Side-chain changes in a minibinder against an archaeal ferredoxin subunit

The target is the ferredoxin subunit of an archaeal non-heme iron oxygenase.

Target sequence: MSEFITAGKKEDFEEGKGKLIESNGKKIALYLKDGNFHAFDNECKHMGGPLCDGSLEEENIVCPWHGWKYNIKTGVSPVNADAKVNTYNVKIEDNEVKIEI

Starting binder sequence: SNYFSEERLLRLIERFKSSYKAGDREDTMQAIRDLARLVRDHPEEALQVFRDEYKDFTLEQLITLFKNQKKKFGEELAEDADSAIKALRKLQ

Structure prediction before any mutation:
Amino acid sequence: MSEFITAGKKEDFEEGKGKLIESNGKKIALYLKDGNFHAFDNECKHMGGPLCDGSLEEENIVCPWHGWKYNIKTGVSPVNADAKVNTYNVKIEDNEVKIEI
Amino acid sequence: SNYFSEERLLRLIERFKSSYKAGDREDTMQAIRDLARLVRDHPEEALQVFRDEYKDFTLEQLITLFKNQKKKFGEELAEDADSAIKALRKLQ
């Protein structure tokens, strides 16, 4: 069963800055990059570092603790073979950013 | 204390993780400062605990942690972070 939750208005988000979105026990990191929104699980698979506090390098989110990377479109780590975070669809509706969970 | 304890190191790691996630800047900085001092004084033992606790954990990852926290906290952490990094690099 899926639903869209409201993460905020487009103006609440700054290019390259993450936000933590919490709903139904899920913690989701949401980023704006080059005009597009990307949402993925907030918890790094390494030590649980918050990806919403990380940095974007090209198409990867880099964990702020030990530098593990995940592709923001696929959730797959290019370096750590079994590391993957879930990604979520994002849509813009009436100036609101919504995430499908 | 001056003595190394695996339990003490693990508790500092958990304090860092929880305080960081809670946005508690002061407690986060104190936790990483205490961790840095323990690593400075016992770099081999500390690294081994990290390797035992986290699969495929490397020396460079521990150095990276302190570099990233130094960048976040600036001068307030610089001396402690640098001393931990220096001690870890001697293991190379």
């Amino acid at each position: 069963m899926s639903e869209f939750i409201t993460a905020g208005k487009k103006e609440d988000f700054e290019e390259g800055k993450g936000k933590l979105i919490e709903s139904n026990g899920k913690k989701i990191a949401l980023y704006l990059k080059d005009g597009n929104f990307h949402a993925f699980d907030n918890e790094c698979k390494h030590m649980g570092g918050p990806l919403c506090d990380g940095s974007l390098e090209e198409e990867n989110i880099v964990c702020p603790w030990h530098g593990w990377k995940y592709n923001i479109k696929t959730g797959v780590s290019p370096v750590n073979a079994d590391a993957k975070v879930n990604t979520y669809n994002v849509k813009i509706e009436d100036n609101e950013v919504k995430i499908e969970i | 204390s001056n003595y190394f304890s695996e339990e003490r190191l693990l508790r500092l790691i958990e304090r860092f993780k929880s305080s960081y996630k809670a946005g508690d800047r002061e407690d986060t900085m104190q936790a990483i400062r205490d961790l840095a001092r323990l690593v400075r004084d016992h770099p081999e033992e500390a690294l081994q605990v990290f390797r035992d606790e986290y699969k495929d954990f490397t020396l460079e990852q521990l150095i990276t942690l302190f570099k990233n926290q130094k960048k976040k906290f600036g001068e307030e952490l610089a001396e402690d972070a640098d001393s931990a990094i220096k001690a870890l690099r001697k293991l190379q």

Every structure and every shift in binding described here is a computed prediction, and none has been measured.

The first design, Y20->W in the binder's first helix, is modelled as binding no differently from the start. Tryptophan keeps the tyrosine's packing against target P50, D53 and W65 and its hydrogen bond to D53, and also reaches P64. Elsewhere, binder Q69 gains a hydrogen bond to the target backbone at P64 while binder K21 loses one at G48, so gains and losses may cancel. The starting sequence remains the working design.

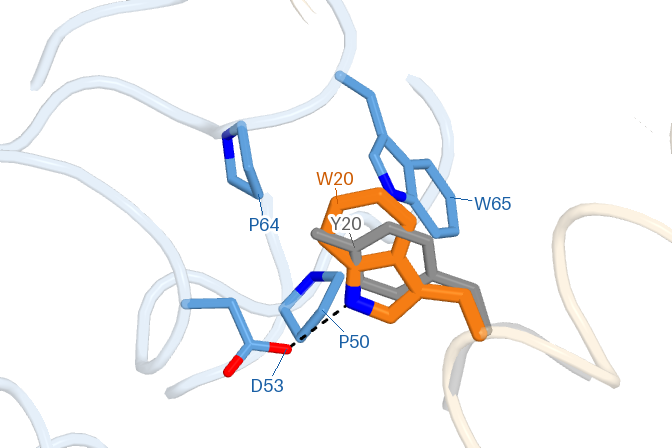
Y20->W beside target P50, D53, P64 and W65, with the old side chain in gray, the new one in orange and target residues in blue. Here and below, any dashes link polar atoms that lie close in one sampled model; the text follows the consensus of the predictions, so the two can differ.

For K17->L, also in the first helix, the prediction is greatly reduced binding. The lysine lies against target W65 and hydrogen-bonds to the backbone of target M47. The variant cannot be placed reliably on the target, plausibly because leucine has neither the reach nor the polar tip for that bond. K17 stays.

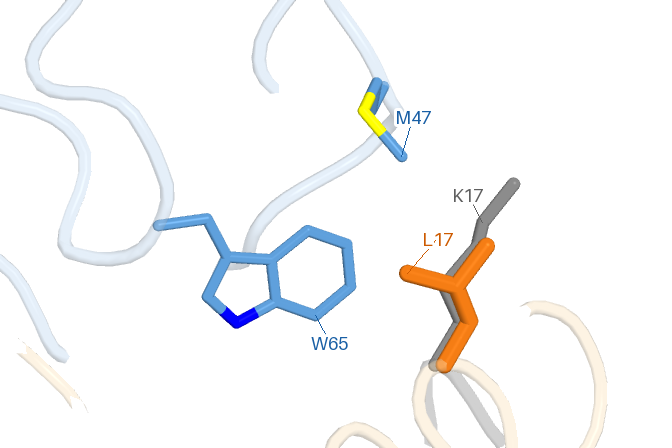
K17->L, superimposed on the earlier design's pose, with target M47 and W65.

The next design carries Y20->R, and its computed binding is far weaker than that of the working design. Arginine could in principle pair with target D53, yet no dependable complex emerges. A flexible, charged chain seems a poor substitute for a ring resting on target P50 and W65, and the change is dropped.

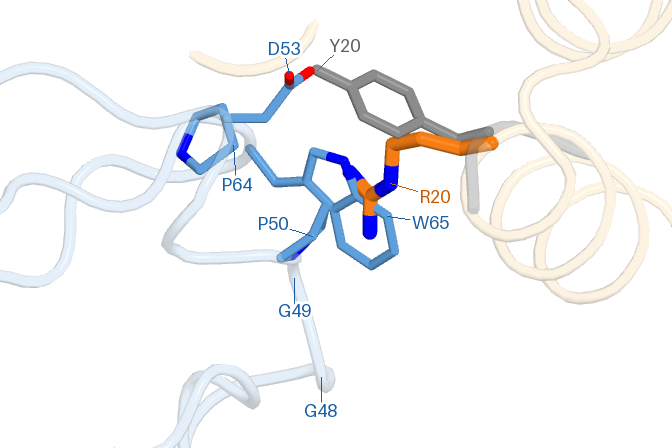
Y20->R, overlaid on the earlier design's pose, near target P50, D53, P64 and W65.

Once Y20->H and T64->I are made together, the predicted interaction is severely undermined. Histidine offers a smaller, more polar ring to target P50 and W65, while isoleucine enlarges a fourth-helix residue that touches target H66. The model settles on no clear arrangement, so the two effects cannot be separated, and neither change is kept.

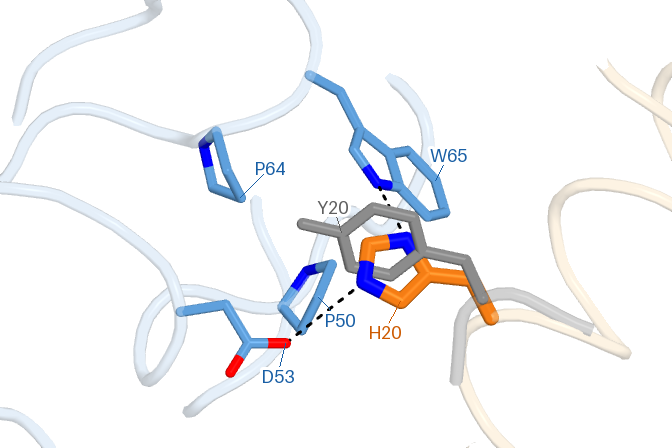
Y20->H with target P50, D53, P64 and W65.

Y20->K is expected to make the binder bind much worse, and its position on the target becomes uncertain. As with arginine, a positive charge offered to target D53 apparently cannot repay the loss of broad aromatic packing. The working design keeps its tyrosine.

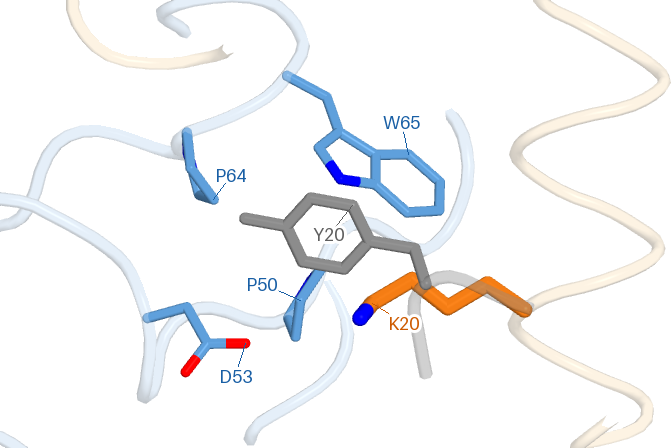
Y20->K alongside target P50, D53, P64 and W65.

As a result of L65->F, in the fourth helix, predicted affinity increases. Phenylalanine touches the same target residues as leucine, W65 and H66, so the gain probably lies in the fit, with a flat ring meeting two aromatic side chains better than a branched chain does. F65 enters the working design.

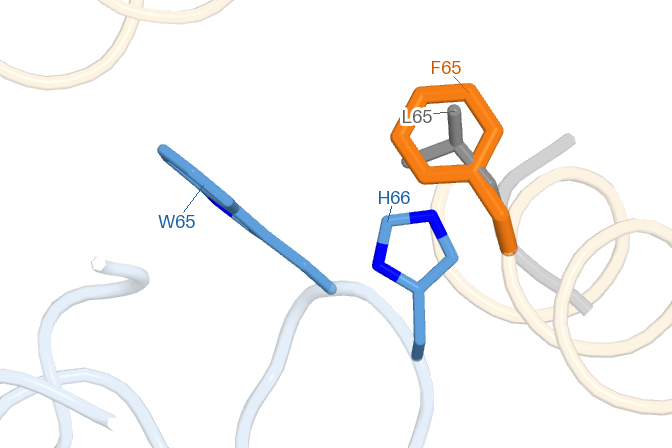
L65->F against target W65 and H66.

The design combining F16->Y in the first helix with N68->L in the fourth appears in the model to be a weaker binder. Tyrosine still packs against target W65 and adds a hydrogen bond to it. Leucine gives up the asparagine's hydrogen bonds to the target backbone at P64 and W65 and leans on target H66 instead. Either change could be responsible, and the pair is set aside.

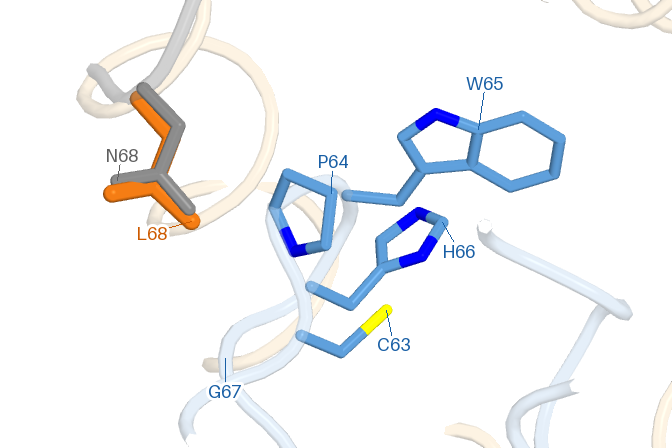
N68->L beside the target stretch from C63 to G67.

With F65->H, the prediction is essentially unaltered binding. Histidine holds the contact with target H66 but loses the one with target W65. This suggests that a flat ring against H66 is the useful feature, shared by histidine and phenylalanine and absent from leucine. The working design retains F65.

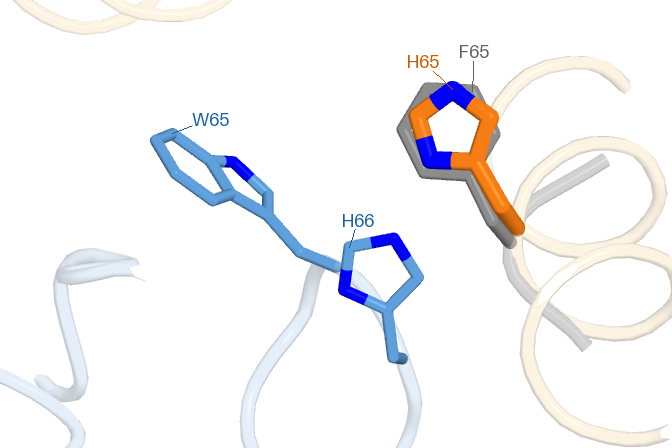
F65->H with target W65 and H66.

The following design pairs F16->V with K72->H, and its modelled binding falls far below that of the working design. Beforehand, binder F16 rests on target W65, and binder K72, in the fourth helix, forms a salt bridge with target D53. Valine is much smaller and histidine mostly uncharged, so both contacts may suffer, but there is no trustworthy structure to confirm this. Both changes are discarded.

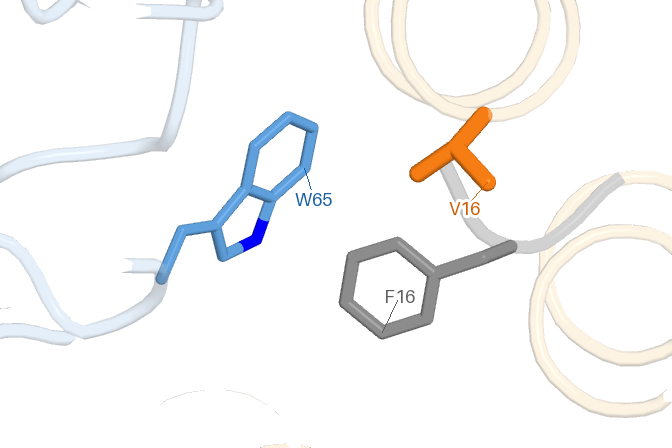
F16->V next to target W65.

When K72->R is made alone, the computed interaction is sharply weakened. Arginine preserves the charge, but the salt bridge to target D53 disappears and no lasting contact replaces it. Charge alone is evidently insufficient, perhaps because the broad guanidinium group fits less well than the compact amine. K72 stays.

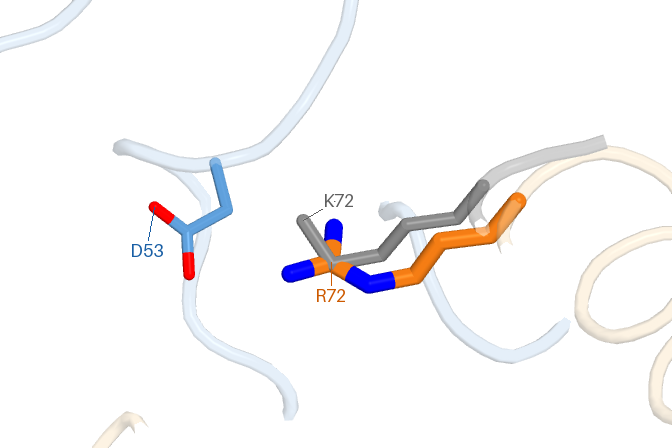
K72->R and target D53.

Together, Y20->W and N68->L are predicted to make the binder bind better. Tryptophan again adds target P64 to the tyrosine's contacts, and leucine again trades hydrogen bonds to the target backbone for packing on target H66. Y20->W alone was neutral, but that was before F65 was present, so neither change can take sole credit. The result does show that the asparagine's bonds are dispensable here, and casts some suspicion on F16->Y in the earlier pair. W20 and L68 are carried forward.

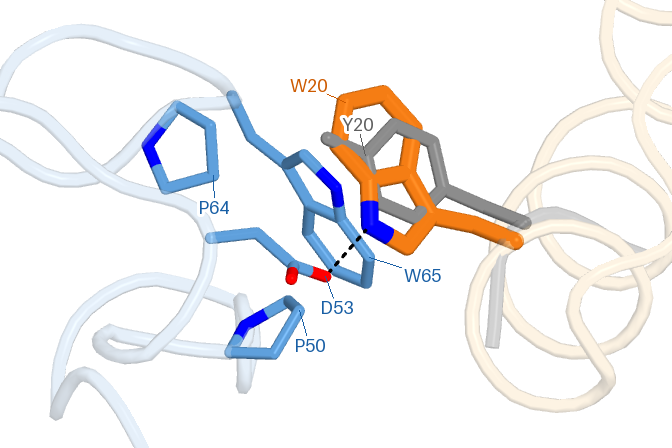
Y20->W among target P50, D53, P64 and W65.

Following Y54->H and Q69->E, expected affinity drops steeply, and no reliable binding mode is found. In the working design, the loop residue Y54 lies against target M47, and Q69, in the fourth helix, hydrogen-bonds to the backbone of target P64. Glutamate cannot donate to a backbone carbonyl, and histidine offers methionine less nonpolar surface. Either could contribute, and neither is adopted.

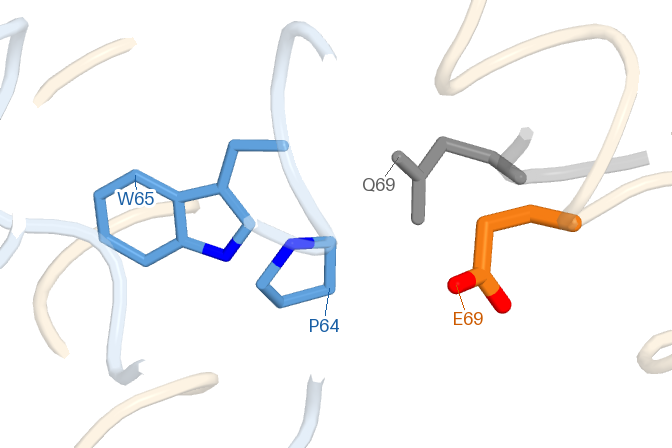
Q69->E, placed on the earlier design's pose, with target P64 and W65.

The Q61->H design, modelled with the target, seems about as good a binder as the working design. This fourth-helix glutamine only grazes target H46, H66 and W68, whereas histidine packs against them and hydrogen-bonds to W68. The contacts do not explain why this brings no gain, and the change is not taken up.

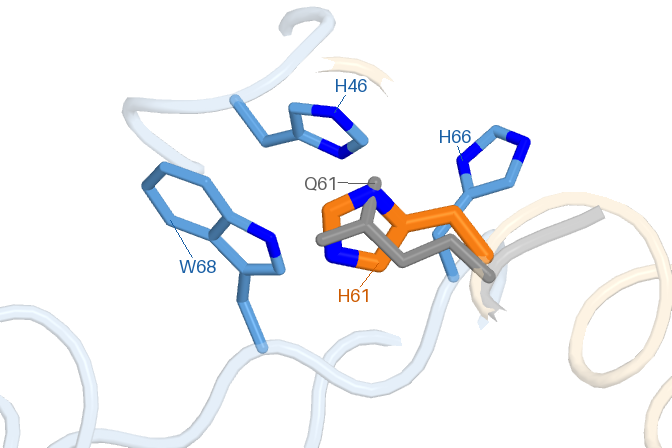
Q61->H amid target H46, H66 and W68.

For F16->I with L68->R, the prediction is a large loss of binding. Isoleucine still touches target W65, and arginine touches both W65 and H66, but other contacts shift. Binder K17 loses its hold on target M47, and binder W20 leaves target P64. Binder Y54 reaches target H46, while binder K21 pairs with target E22 but nears the like charge of target K27. The binder seems to sit differently as a whole, and both changes are rejected.

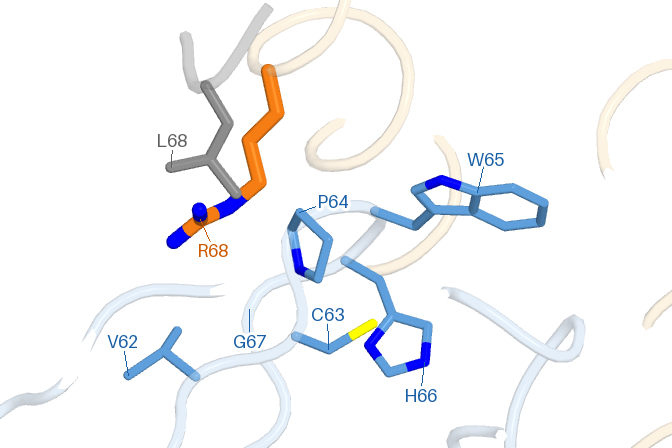
L68->R beside the target stretch from V62 to G67.

Next comes K55->P with Q61->D, a design whose computed binding is stronger than that of the working design. Aspartate packs against target H46 and hydrogen-bonds to H46 and W68, whose ring NH groups suit a carboxylate. Binder T64 now meets target H66, and binder Q69 gains a bond to the backbone of target W65. Binder position 55 makes no persistent contact before or after, though proline may stiffen its loop. The contributions are not separable, and both changes are kept.

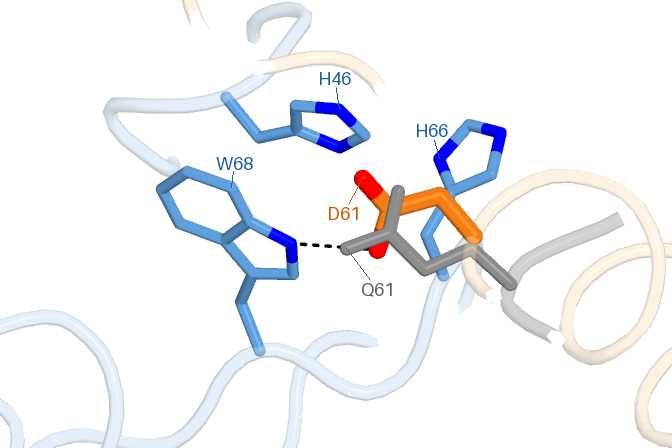
Q61->D with target H46, H66 and W68.

Once F57->S is made in that same binder loop, the predicted interaction is strengthened. The phenylalanine's packing against target H46, M47 and H66 gives way to a serine hydrogen bond with H46, and binder D61 now settles against target H66. A small polar residue may leave the aspartate more room among the histidines. S57 joins the working design.

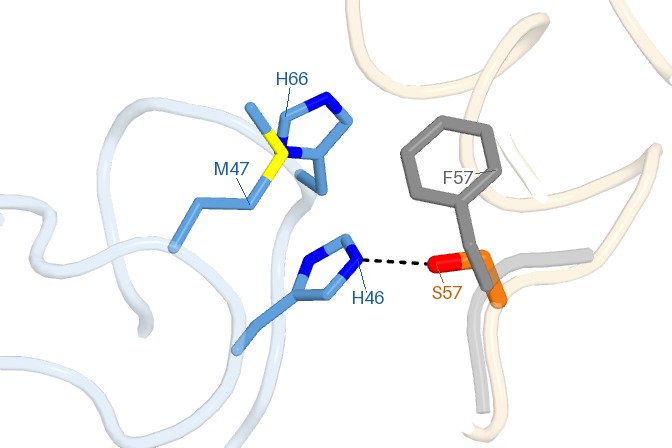
F57->S near target H46, M47 and H66.

F50->M, in the third helix, leaves the binder's expected binding about where it was. The ring contacts target H46, M47 and H66, while methionine reaches only M47. Nonpolar contact with M47 may therefore be enough at this position. F50 remains in place.

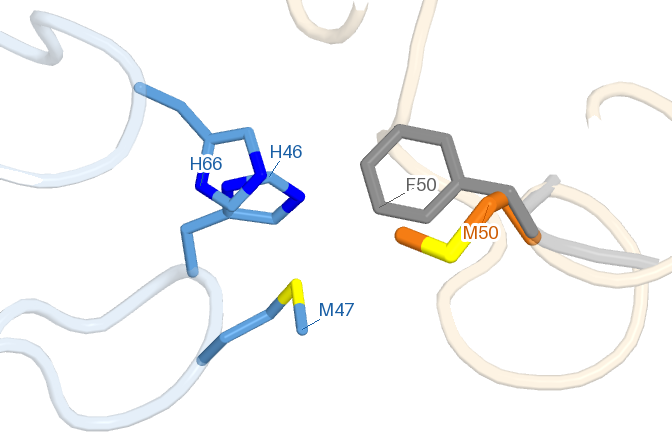
F50->M alongside target H46, M47 and H66.

After Q69->N, modelled affinity holds. The shorter amide loses the hydrogen bonds to the target backbone at P64 and W65, and binder F65 loses touch with target W65. These contacts appear to contribute little, so the earlier drop with Y54->H and Q69->E more likely reflects the added charge or the histidine than a missing bond. Q69 is retained.

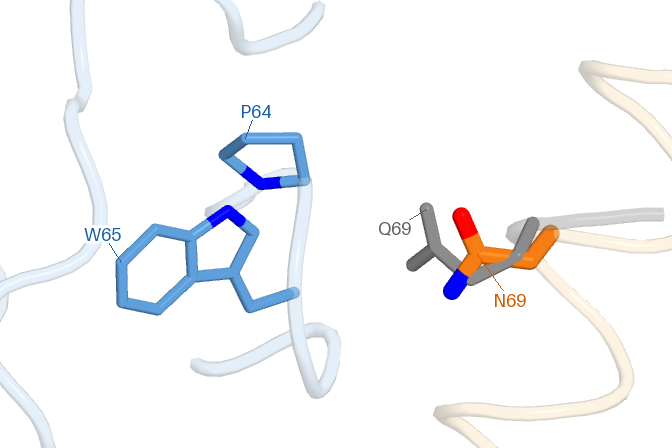
Q69->N with target P64 and W65.

The design with F16->L and Y54->W is, as modelled, a weaker binder. Tryptophan keeps the tyrosine's packing on target M47, but leucine no longer holds against target W65, and binder Q69 loses its bond to that residue's backbone. Loss of the ring at position 16 is a plausible cause, although the bulkier tryptophan cannot be excluded. Neither change is kept.

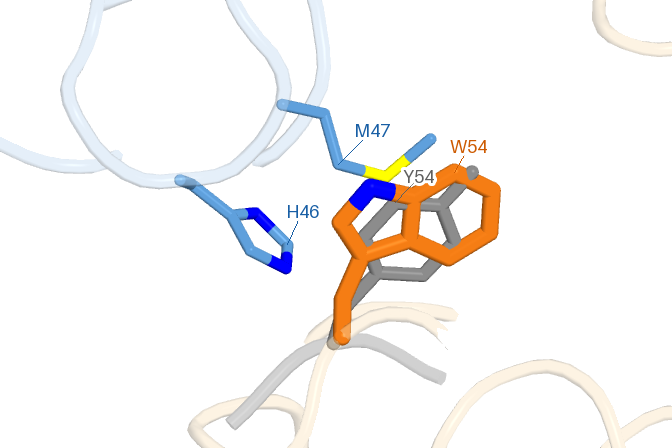
Y54->W beside target H46 and M47.

The best design overall is thus the one completed by F57->S, which also carries Y20->W, K55->P, Q61->D, L65->F and N68->L. It is predicted to bind far better than the start, and its interface is modelled with confidence.

Final binder sequence: SNYFSEERLLRLIERFKSSWKAGDREDTMQAIRDLARLVRDHPEEALQVFRDEYPDSTLEDLITFFKLQKKKFGEELAEDADSAIKALRKLQ

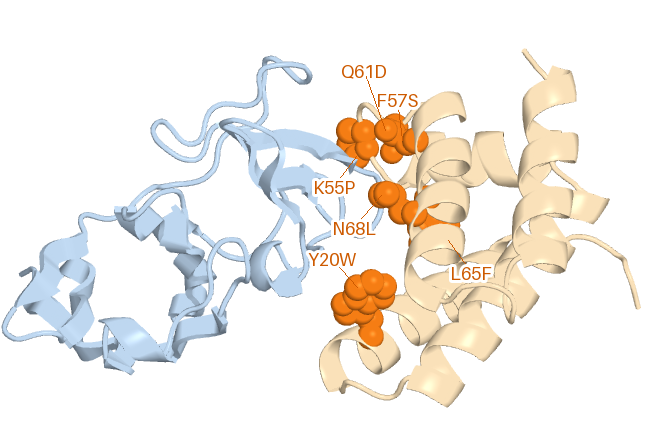
The final complex, with the target in pale blue, the binder in pale orange and side chains that differ from the start as orange spheres.

The predictions favor a binder that surrounds the target's loop residues W65 and H66 with aromatic and nonpolar side chains. In the binder's first helix, this means a large ring at position 20, tyrosine or tryptophan, that covers target P50 and W65 and hydrogen-bonds to D53. It also means lysine at 17 to reach the backbone of target M47, and probably phenylalanine at 16, although that residue is only ever changed alongside another. In the fourth helix, a ring at 65 against target H66 is favored, as is leucine at 68 in company with binder W20.

Around target H46 and W68, the predictions favor small hydrogen-bonding side chains on the binder: serine at 57, and aspartate at 61 together with proline at 55. Binder positions 50 and 69 tolerate methionine and asparagine, respectively. The changes to avoid are a positive charge at 20, leucine at 17 and arginine at 72, even though K72 is not among the final design's contacts. On the weaker evidence of paired changes, the predictions also disfavor aliphatic residues at 16, arginine at 68, and histidine at 54 with glutamate at 69.